Changing an antibody Fv against a Pseudomonas rhodanese domain-containing protein

Target sequence: MPPIFLALSFFSVAATAAEVDQQAAVAALEKPQAVLIGIDTRETFADSALPDTRHLSLEDVTTKVPEVAPDKNTPIVLYAASARRSSIAQDSLTALGYRQVINGGSYYGLKKALQQDEAQN

Starting Fv: VH: EVQLVESGGGLVQPGGSLKLSCAASGFSISGSPMNWVRQAPGKGLEWVARIERYEDIIDTYYADSVKDRFTISRDDSKNTAYLQMNNLKTEDTAVYYCARTQTLYYTYFDYWGQGTLVTVSS VL: QTVVTQEPSLTVSPGGTVTLTCGSSTGAIRTGYSANWVQQKPGQAPRGLIGSTSYRVSGTPARFSGSLLGGKAALTLSGVQPEDEAEYYCLLPRVSYTVFGGGTKLTVL

Backbone model:
């Protein structure tokens, strides 16, 4: 069942979109040690990033994450251009033993959640 | 060499309008958030507005003190950002700086212009 | 809305060490990034010094360091020089706005 598991058993966009937790992402980013990671965000500017983003590629995330979050108890918030891509990274880091990996979803989804929180403060 | 040059400042009466320009060289403004920050005489720095892009969407943000009166924009073909200021008030008197925000790896202000003076006085 | 609080003024002797602090009304500043520091010398445009709490912007002398101290951002100058006499602004970039502190006027005597 490996191909179906890879494509569908954490499931295809609807199932993985249910793993997005923007409220948890906003709450986690209030913690002093939290790390915000943008997956496949560009190094040279075609696009802006959310403030204080650490940029990792999906291919490199498991090998490079110790550089930005060596402690596996570090709260990690992920975002990407799409919620599907951030969900793949979440699964990879969870499998690597990170205990607090929060799926922030898409760039604009997390951005909107952060903006709503900023308006209440 | 990166350079930001503001222009368009001057003396205007209350209720008047001005349009400021920030001409950039040495980088493309299409990929960087651009900001206007002002400093009233003898006072501190106050953020005014930001323009940024993600994919094909342009987002703009304003300080509450200027919202609905000021409009930030840009023209990528001229590599220039703008601040349209309408219904100016005496409290808008300040030196206006444009500044680039870097958001790749770290978030910081790296380049500032030398500023342009706006005086709003009867 | 967030308020950023800084000491209004500080004095340090040449060669001395001074620490400027930056507090946020919305809570502790995150480790590793968030706070920025900007220097403005009299009669000059501002210049970026520190980003993401501790990253020295290119051209920032090594005597400037950024850190967290008890939930506040801190800018430490070690071996202060006369040319460091300036106003130092802390600021917090947010998604919808950026907040500057009131600035700390550093006098070097």
């Amino acid at each position: 069942m490996p191909p179906i598991f890879l494509a569908l058993s954490f499931f295809s966009v609807a199932a993985t979109a249910a793993e997005v937790d923007q409220q948890a992402a906003v709450a986690a980013l209030e913690k002093p040690q939290a790390v915000l990671i943008g997956i496949d965000t560009r190094e040279t500017f075609a696009d802006s990033a959310l403030p204080d983003t650490r940029h990792l590629s999906l291919e490199d995330v498991t090998t490079k994450v110790p550089e930005v979050a060596p402690d596996k108890n570090t709260p990690i918030v992920l975002y990407a251009a799409s919620a599907r891509r951030s969900s793949i990274a979440q699964d990879s880091l969870t499998a690597l033993g990170y205990r607090q990996v929060i799926n922030g979803g898409s760039y604009y989804g997390l951005k909107k959640a952060l903006q709503q929180d900023e308006a209440q403060n | 060499e990166v350079q930001l040059v503001e222009s368009g400042g001057g003396l205007v009466q209350p209720g008047g309008s001005l349009k400021l320009s920030c001409a950039a060289s040495g980088f493309s403004i299409s990929g960087s958030p651009m900001n206007w920050v002002r400093q009233a005489p003898g006072k501190g720095l106050e953020w005014v507005a930001r323009i940024e892009r993600y994919e094909d969407i342009i987002d703009t943000y304003y300080a509450d003190s200027v919202k609905d009166r000021f409009t930030i924009s840009r023209d990528d073909s001229k590599n220039t950002a703008y601040l349209q200021m309408n219904n100016l008030k005496t409290e808008d008197t300040a030196v206006y700086y444009c500044a680039r925000t870097q958001t790749l790896y770290y978030t910081y202000f790296d380049y500032w212009g030398q500023g342009t003076l706006v005086t709003v006085s009867s | 809305q967030t308020v950023v609080t800084q000491e209004p003024s500080l004095t340090v002797s040449p060669g001395g060490t001074v620490t400027l602090t930056c507090g946020s009304s919305t809570g502790a500043i995150r480790t590793g990034y968030s706070a920025n520091w900007v220097q403005q010398k009299p009669g000059q445009a501002p210049r970026g010094l520190i980003g993401s709490t501790s990253y020295r912007v290119s051209g920032t002398p090594a005597r400037f360091s950024g850190s967290l101290l008890g939930g506040k951002a801190a800018l430490t100058l070690s071996g202060v020089q006369p040319e460091d006499e300036a106003e130092y602004y802390c600021l917090l970039p947010r998604v919808s706005y950026t907040v500057f502190g009131g600035g700390t006027k550093l006098t070097v005597l």

The starting Fv covered the target loop from Ala46 to Asp52 and a helical stretch carrying Tyr107, Tyr108, Lys111, Gln115 and Glu118. Binder residues below are marked VH or VL, unmarked residues are the target's, and numbering is sequential along each chain. All structures and effects on binding were computed, not measured.

The first mutant, VH R53K/E55S/L104T/T107N, left predicted affinity about the same. VH Lys53 gave up the arginine's salt bridge to Asp47, VH Thr104 lost His55, and VH Asn107 traded a hydrogen bond to the Asp52 backbone for packing on Pro51. Those contacts seemed dispensable here, and the start remained the running best.

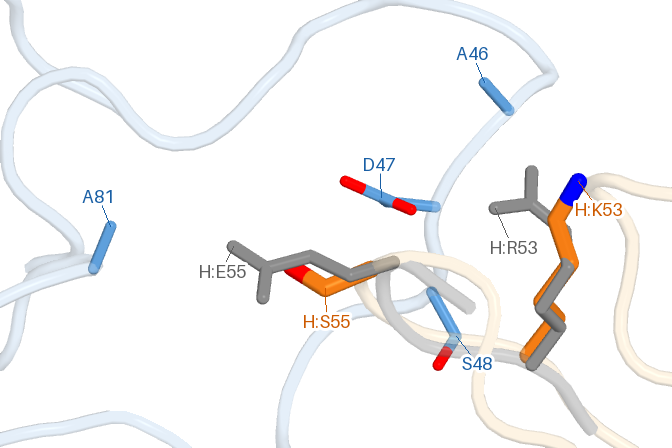
VH R53K/E55S near Ala46, Asp47 and Ser48, with old side chains gray, new ones orange and target residues blue. In every panel, a dashed line is a polar contact in that particular model; the text goes by what most predictions agree on, which may be fewer bonds.

VH G31D/Y54F/E55Q/L104F was predicted to strengthen binding. VH Asp31 rested against Ala46, VH Phe54 added Ala81 to the tyrosine's contacts, and VH Phe104 reached Arg42 while its backbone bonded to His55. VH Gln55 kept a backbone bond to Asp47. Extra packing may have helped, though no single change could be credited. All four were carried forward.

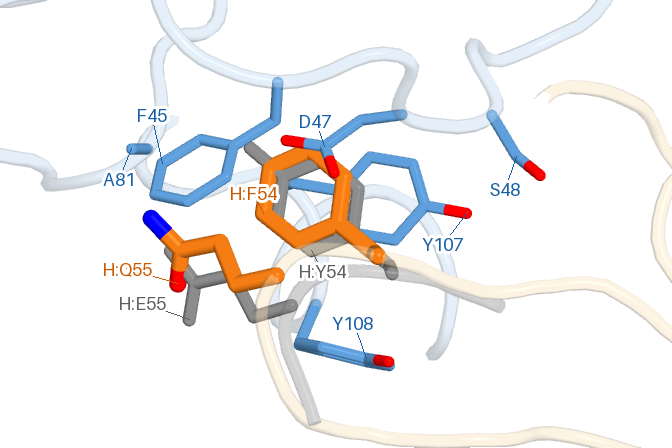
VH Y54F/E55Q near Asp47, Ala81, Tyr107 and Tyr108.

With VH Q102R/Y105D, predicted affinity increased. Neither old residue had much contact. VH Arg102 now formed a salt bridge with Asp47, despite lying near the positive Arg42, while VH Asp105 formed one with Arg54 and bonded to the His55 backbone. Matching both charges probably helped anchor CDR-H3, and this became the running best.

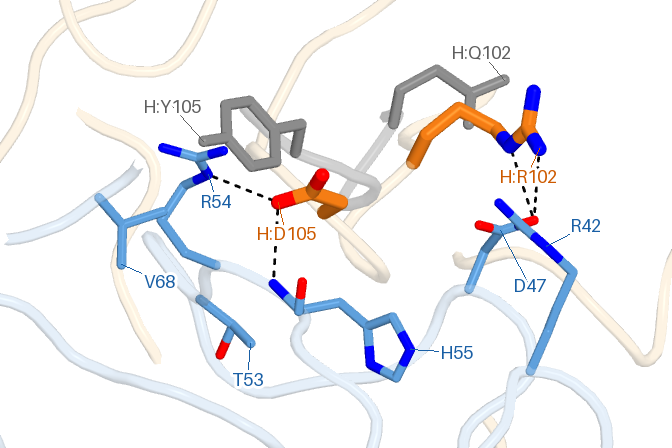
VH Q102R/Y105D near Arg42, Asp47, Arg54 and His55.

For VH S28T/R53K/R102Q/F104Y, computed binding went down sharply. VH Gln102 lost Asp47, VH Lys53 lost Ser48, and VH Tyr104 left the phenylalanine's place against Thr41, Arg42, Phe45 and His55. VH Asp105 also lost its salt bridge, suggesting that CDR-H3 had shifted. VH position 28 stayed outside the interface. Nothing was kept.

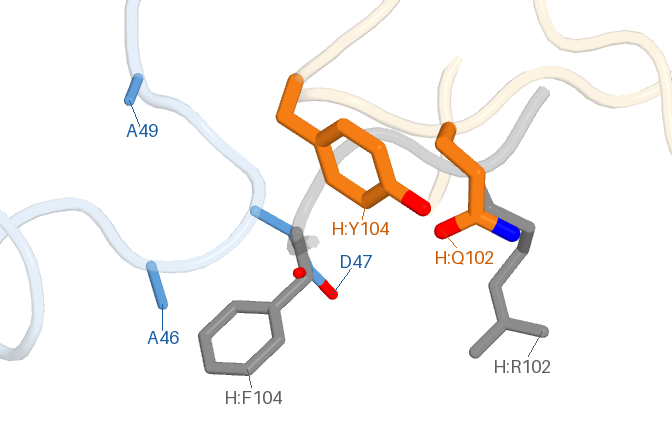
VH R102Q/F104Y near Ala46, Asp47 and Ala49, with the old binder laid onto the new pose.

VL T26H/S34K/V95N/S96N was expected to reduce affinity greatly and was dropped. VL Lys34 lost both of the serine's hydrogen bonds to Asp52, and VL Asn95 lost the valine's packing against Pro51, Lys111 and Gln115. New contacts from VL His26 to Asn121 and VL Asn96 to Gln115 apparently could not compensate.

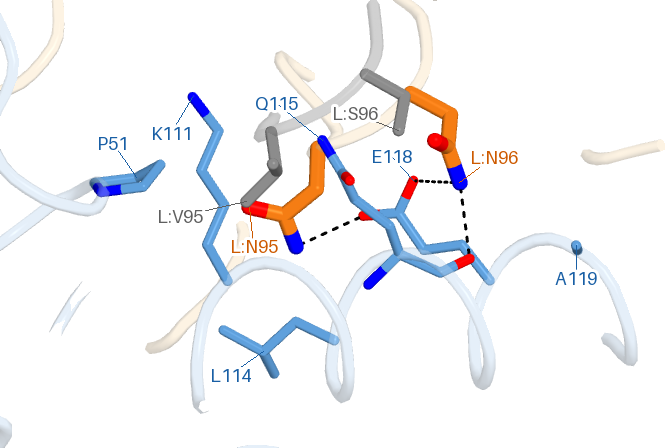
VL V95N/S96N near Pro51, Leu114, Gln115 and Glu118.

The predicted effect of VH I57P/R102E was strongly negative. VH Pro57 no longer touched Tyr108, and VH Glu102 put a negative charge beside Asp47, where arginine had supplied a positive one. Repulsion and lost packing were both plausible causes. The running best stood.

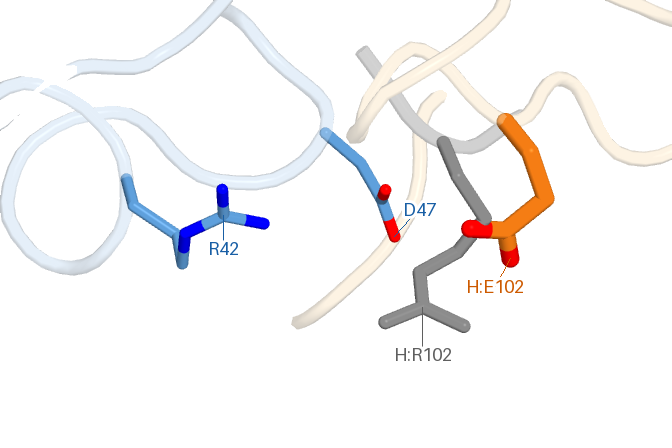
VH R102E near Arg42 and Asp47.

VH F54Y/R102Q, which restored two starting residues, was predicted to weaken binding and was not kept. VH Tyr54 held Tyr107 and Tyr108 but lost Phe45 and Ala81, while VH Gln102 gave up the Asp47 salt bridge. Either loss could have contributed.

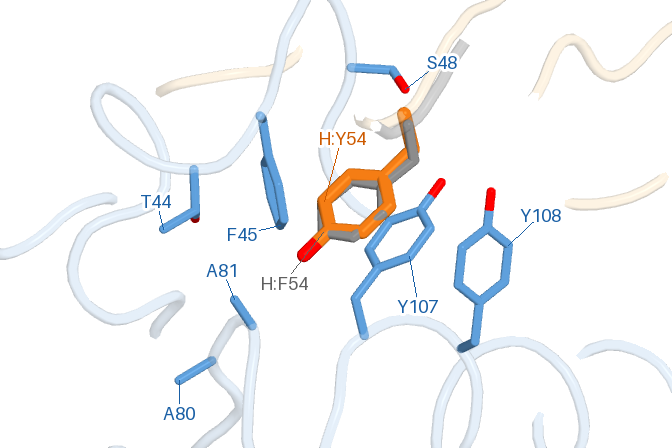
VH F54Y near Phe45, Ala81, Tyr107 and Tyr108.

With VH F54T and VL V95Y, predicted affinity decreased. VH Thr54 gained hydrogen bonds to Ser48, Tyr107 and Tyr108 but lost Ala81, and VL Tyr95 lost Lys111. The added bonds may not have paid for the altered packing, and both changes were dropped.

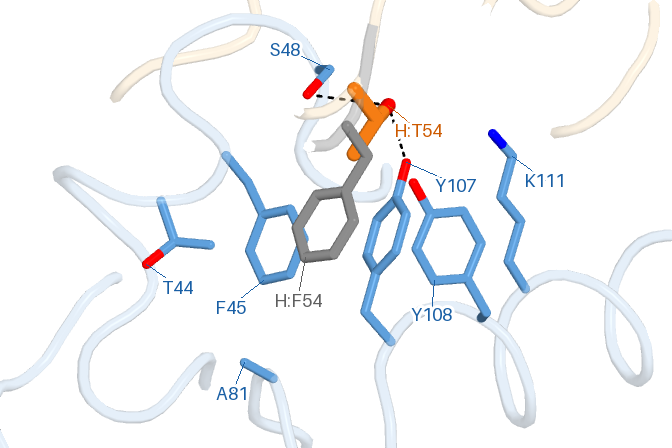
VH F54T near Phe45, Ser48, Tyr107 and Tyr108.

VH T107H with VL V95F sent computed binding far down and was discarded. VH His107 lay against Pro51 instead of bonding to the Asp52 backbone. VL Phe95 kept Pro51 and Leu114 but lost Lys111, and the salt bridge from VH Asp105 to Arg54 disappeared. The two rings may have been too bulky to share the space around Pro51.

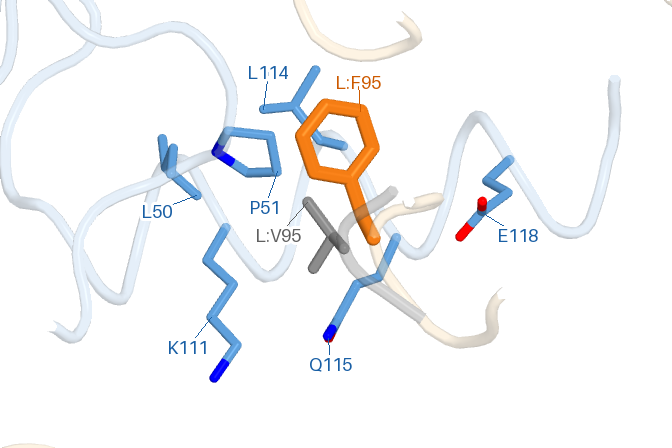
VL V95F near Pro51, Lys111, Leu114 and Gln115.

VH F104I with VL V95H was expected to reduce affinity. VH Ile104 retained only Phe45 from the phenylalanine's patch, probably because it was too short to span it, and VL His95 lost Lys111. VH Asp105 gained a salt bridge to Arg42, but the running best stayed as it was.

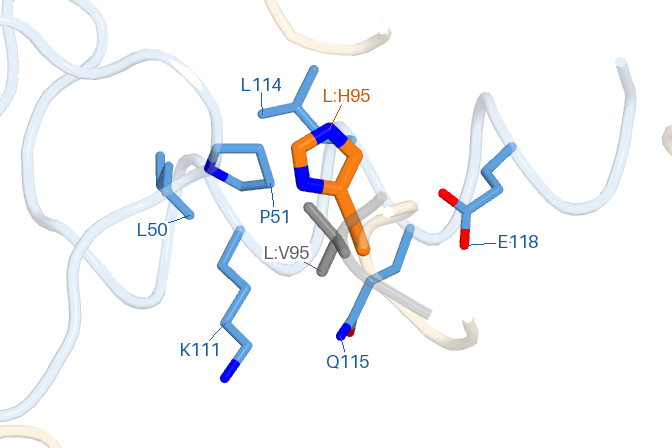
VL V95H near Pro51, Leu114, Gln115 and Glu118.

VH D59W with VL S52R had a large negative predicted effect. VH Trp59 merely leaned on Tyr108 and Lys111, where aspartate had made a hydrogen bond and a salt bridge. VL Arg52 lost the serine's bond to Asp52 and sat near Arg54, where repulsion was likely. Neither change was retained.

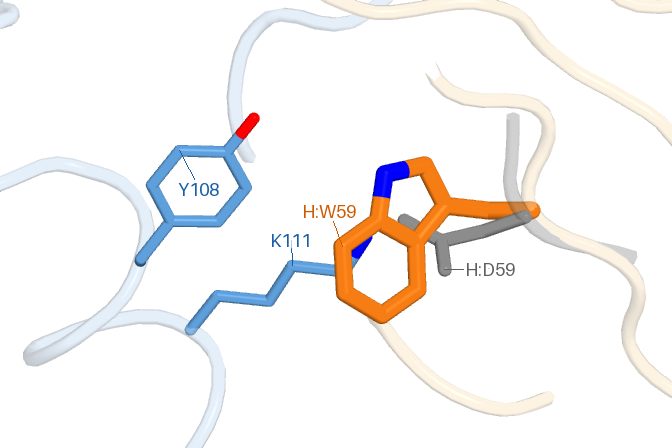
VH D59W near Tyr108 and Lys111.

VL S34T/V95F was predicted to weaken binding and was set aside. VL Thr34 still had a hydroxyl, yet lost both hydrogen bonds to Asp52, suggesting tight geometric demands there. VL Phe95 picked up Leu50 but again let go of Lys111.

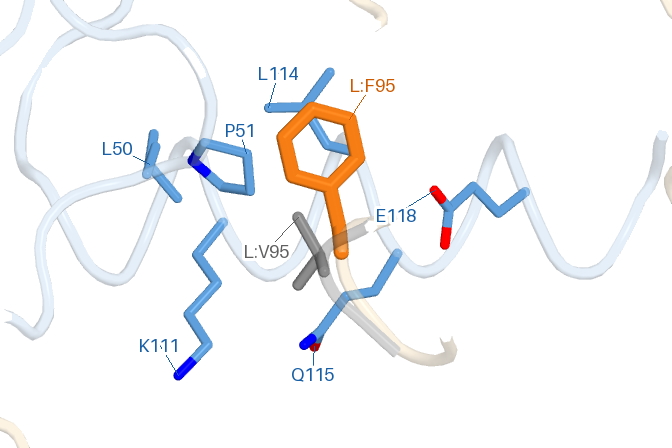
VL V95F near Leu50, Pro51, Leu114 and Glu118.

With VH F54Y/D105Y, predicted affinity decreased steeply. VH Tyr105 lay against Arg42, abandoning the aspartate's bonds to Arg54 and His55, and VH Tyr106 lost its backbone bond to Thr53. VH Tyr54 lost Ala81. A loosened CDR-H3 was a likely contributor, and the mutant was dropped.

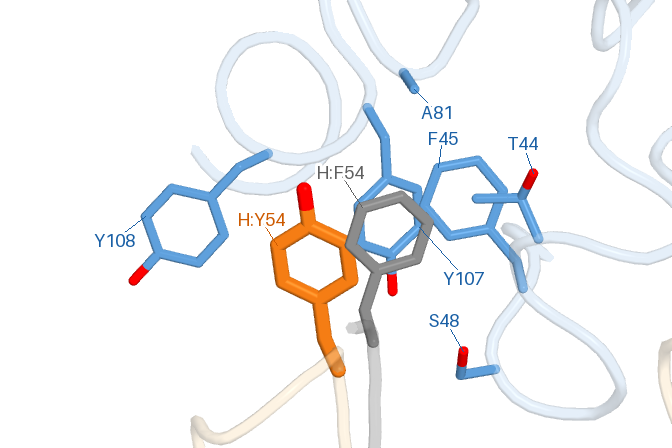
VH F54Y near Phe45, Ala81, Tyr107 and Tyr108.

VH S32R with VL V95Y was expected to reduce affinity greatly and was not kept. VH Arg32 replaced a hydrogen bond to Asp47 with a salt bridge, which looked favorable. However, VL Tyr95 lost Lys111, VH Tyr61 lost its bond to that lysine, and VH Phe54 lost Ala81. The contacts only partly explained so large a drop.

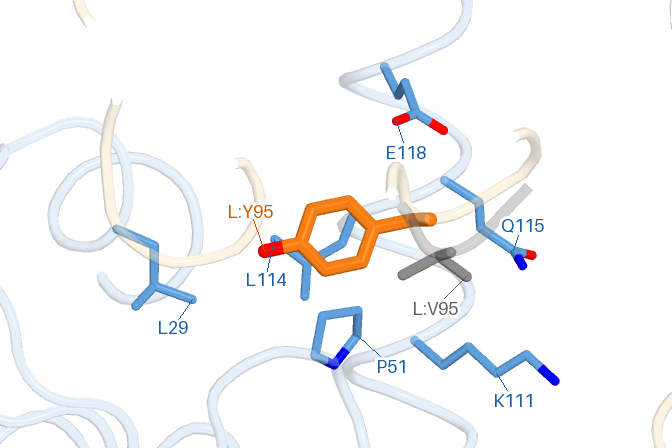
VL V95Y near Pro51, Lys111, Gln115 and Glu118.

For VH R53K with VL P93V, computed binding went up, giving a new running best. The changed residues offered no clear reason: VH Lys53 kept the backbone bond to Ser48, and VL Val93, like the proline, only grazed Pro51. The effect may have been indirect, since VH Thr103 exchanged a side-chain bond to Ala49 for backbone pairing with Ser48 and Ala49.

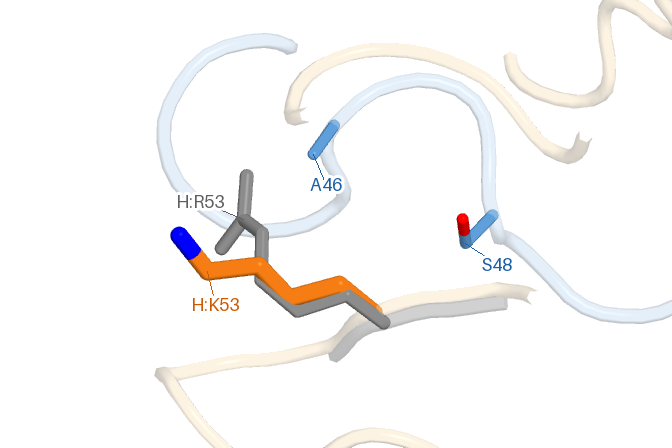
VH R53K near Ala46 and Ser48.

VH D31M/D59Q/R102Y/F104K had a roughly neutral predicted effect and was not adopted. VH position 31 stayed peripheral, VH Tyr102 lost Asp47, and VH Lys104 kept only Arg42 and Asp47. VH Gln59 replaced its salt bridge with hydrogen bonds to Tyr107 and Lys111. That may have compensated, but the contacts did not really explain the tolerance.

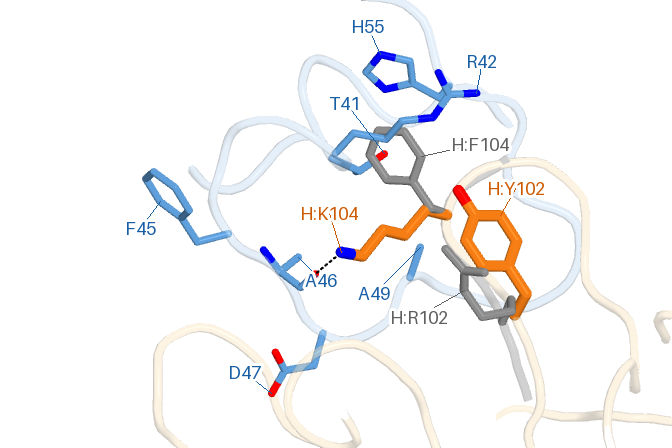
VH R102Y/F104K near Arg42, Phe45, Asp47 and His55.

VH F54Y/R102Q, repeated on the newer running best, left computed binding essentially unchanged and was not kept. VH Tyr54 lost Thr44, Phe45 and Ala81, and VH Gln102 lost Asp47. Similar losses had accompanied a predicted weakening earlier, so their cost seemed to depend on the surrounding sequence.

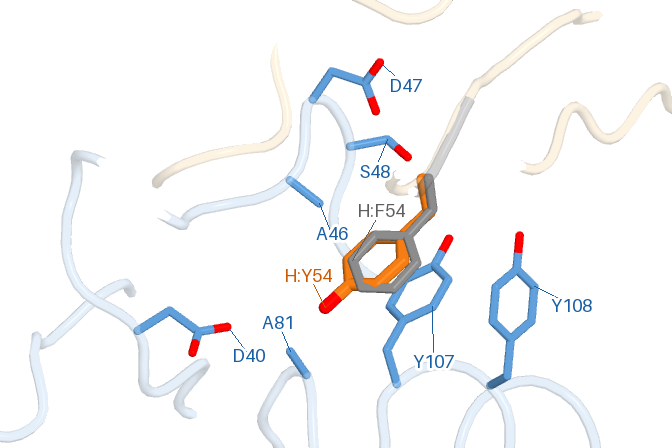
VH F54Y near Asp47, Ala81, Tyr107 and Tyr108.

The best design overall carried VH G31D/R53K/Y54F/E55Q/Q102R/L104F/Y105D and VL P93V. It had a confidently modelled interface and was predicted to bind far more strongly than the start.

Final Fv: VH: EVQLVESGGGLVQPGGSLKLSCAASGFSISDSPMNWVRQAPGKGLEWVARIEKFQDIIDTYYADSVKDRFTISRDDSKNTAYLQMNNLKTEDTAVYYCARTRTFDYTYFDYWGQGTLVTVSS VL: QTVVTQEPSLTVSPGGTVTLTCGSSTGAIRTGYSANWVQQKPGQAPRGLIGSTSYRVSGTPARFSGSLLGGKAALTLSGVQPEDEAEYYCLLVRVSYTVFGGGTKLTVL

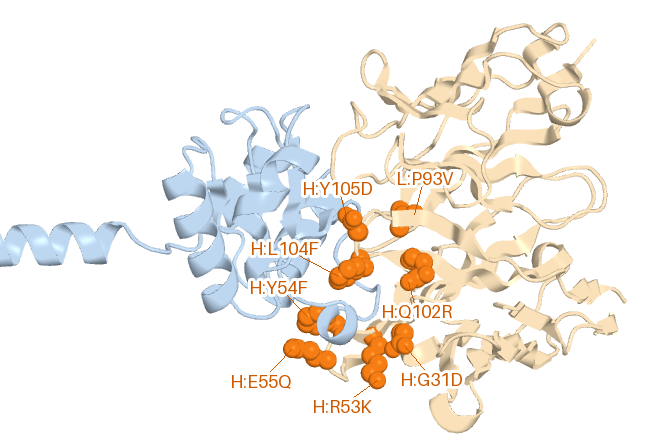
The final complex, with the target pale blue, the binder pale orange and side chains that differ from the start as orange spheres.

Taken together, the predictions favored a CDR-H3 whose backbone paired with the target loop and whose charges matched the surface, especially VH Asp105 opposite Arg54. They also favored VH Arg102 opposite Asp47 and nonpolar rings at VH 54 and 104 around Phe45, although the final design tolerated replacements at those three positions. Lys111 suited acidic or hydrogen-bonding partners at VH 52, 59 and 61, and Tyr108 suited the hydrophobic VH Ile57.

On VL, the predictions favored small serines at 34 and 52 to bond with the target's Asp52, and a compact valine at 95 between Pro51 and the helix. Every mutant with a polar or aromatic residue at VL 95 lost predicted affinity, though each carried other changes too. With the same caveat, the predictions argued against an acid at VH 102 beside Asp47, an arginine at VL 52 beside Arg54, and bulky rings in place of the polar contacts at VH 59, 105 and 107.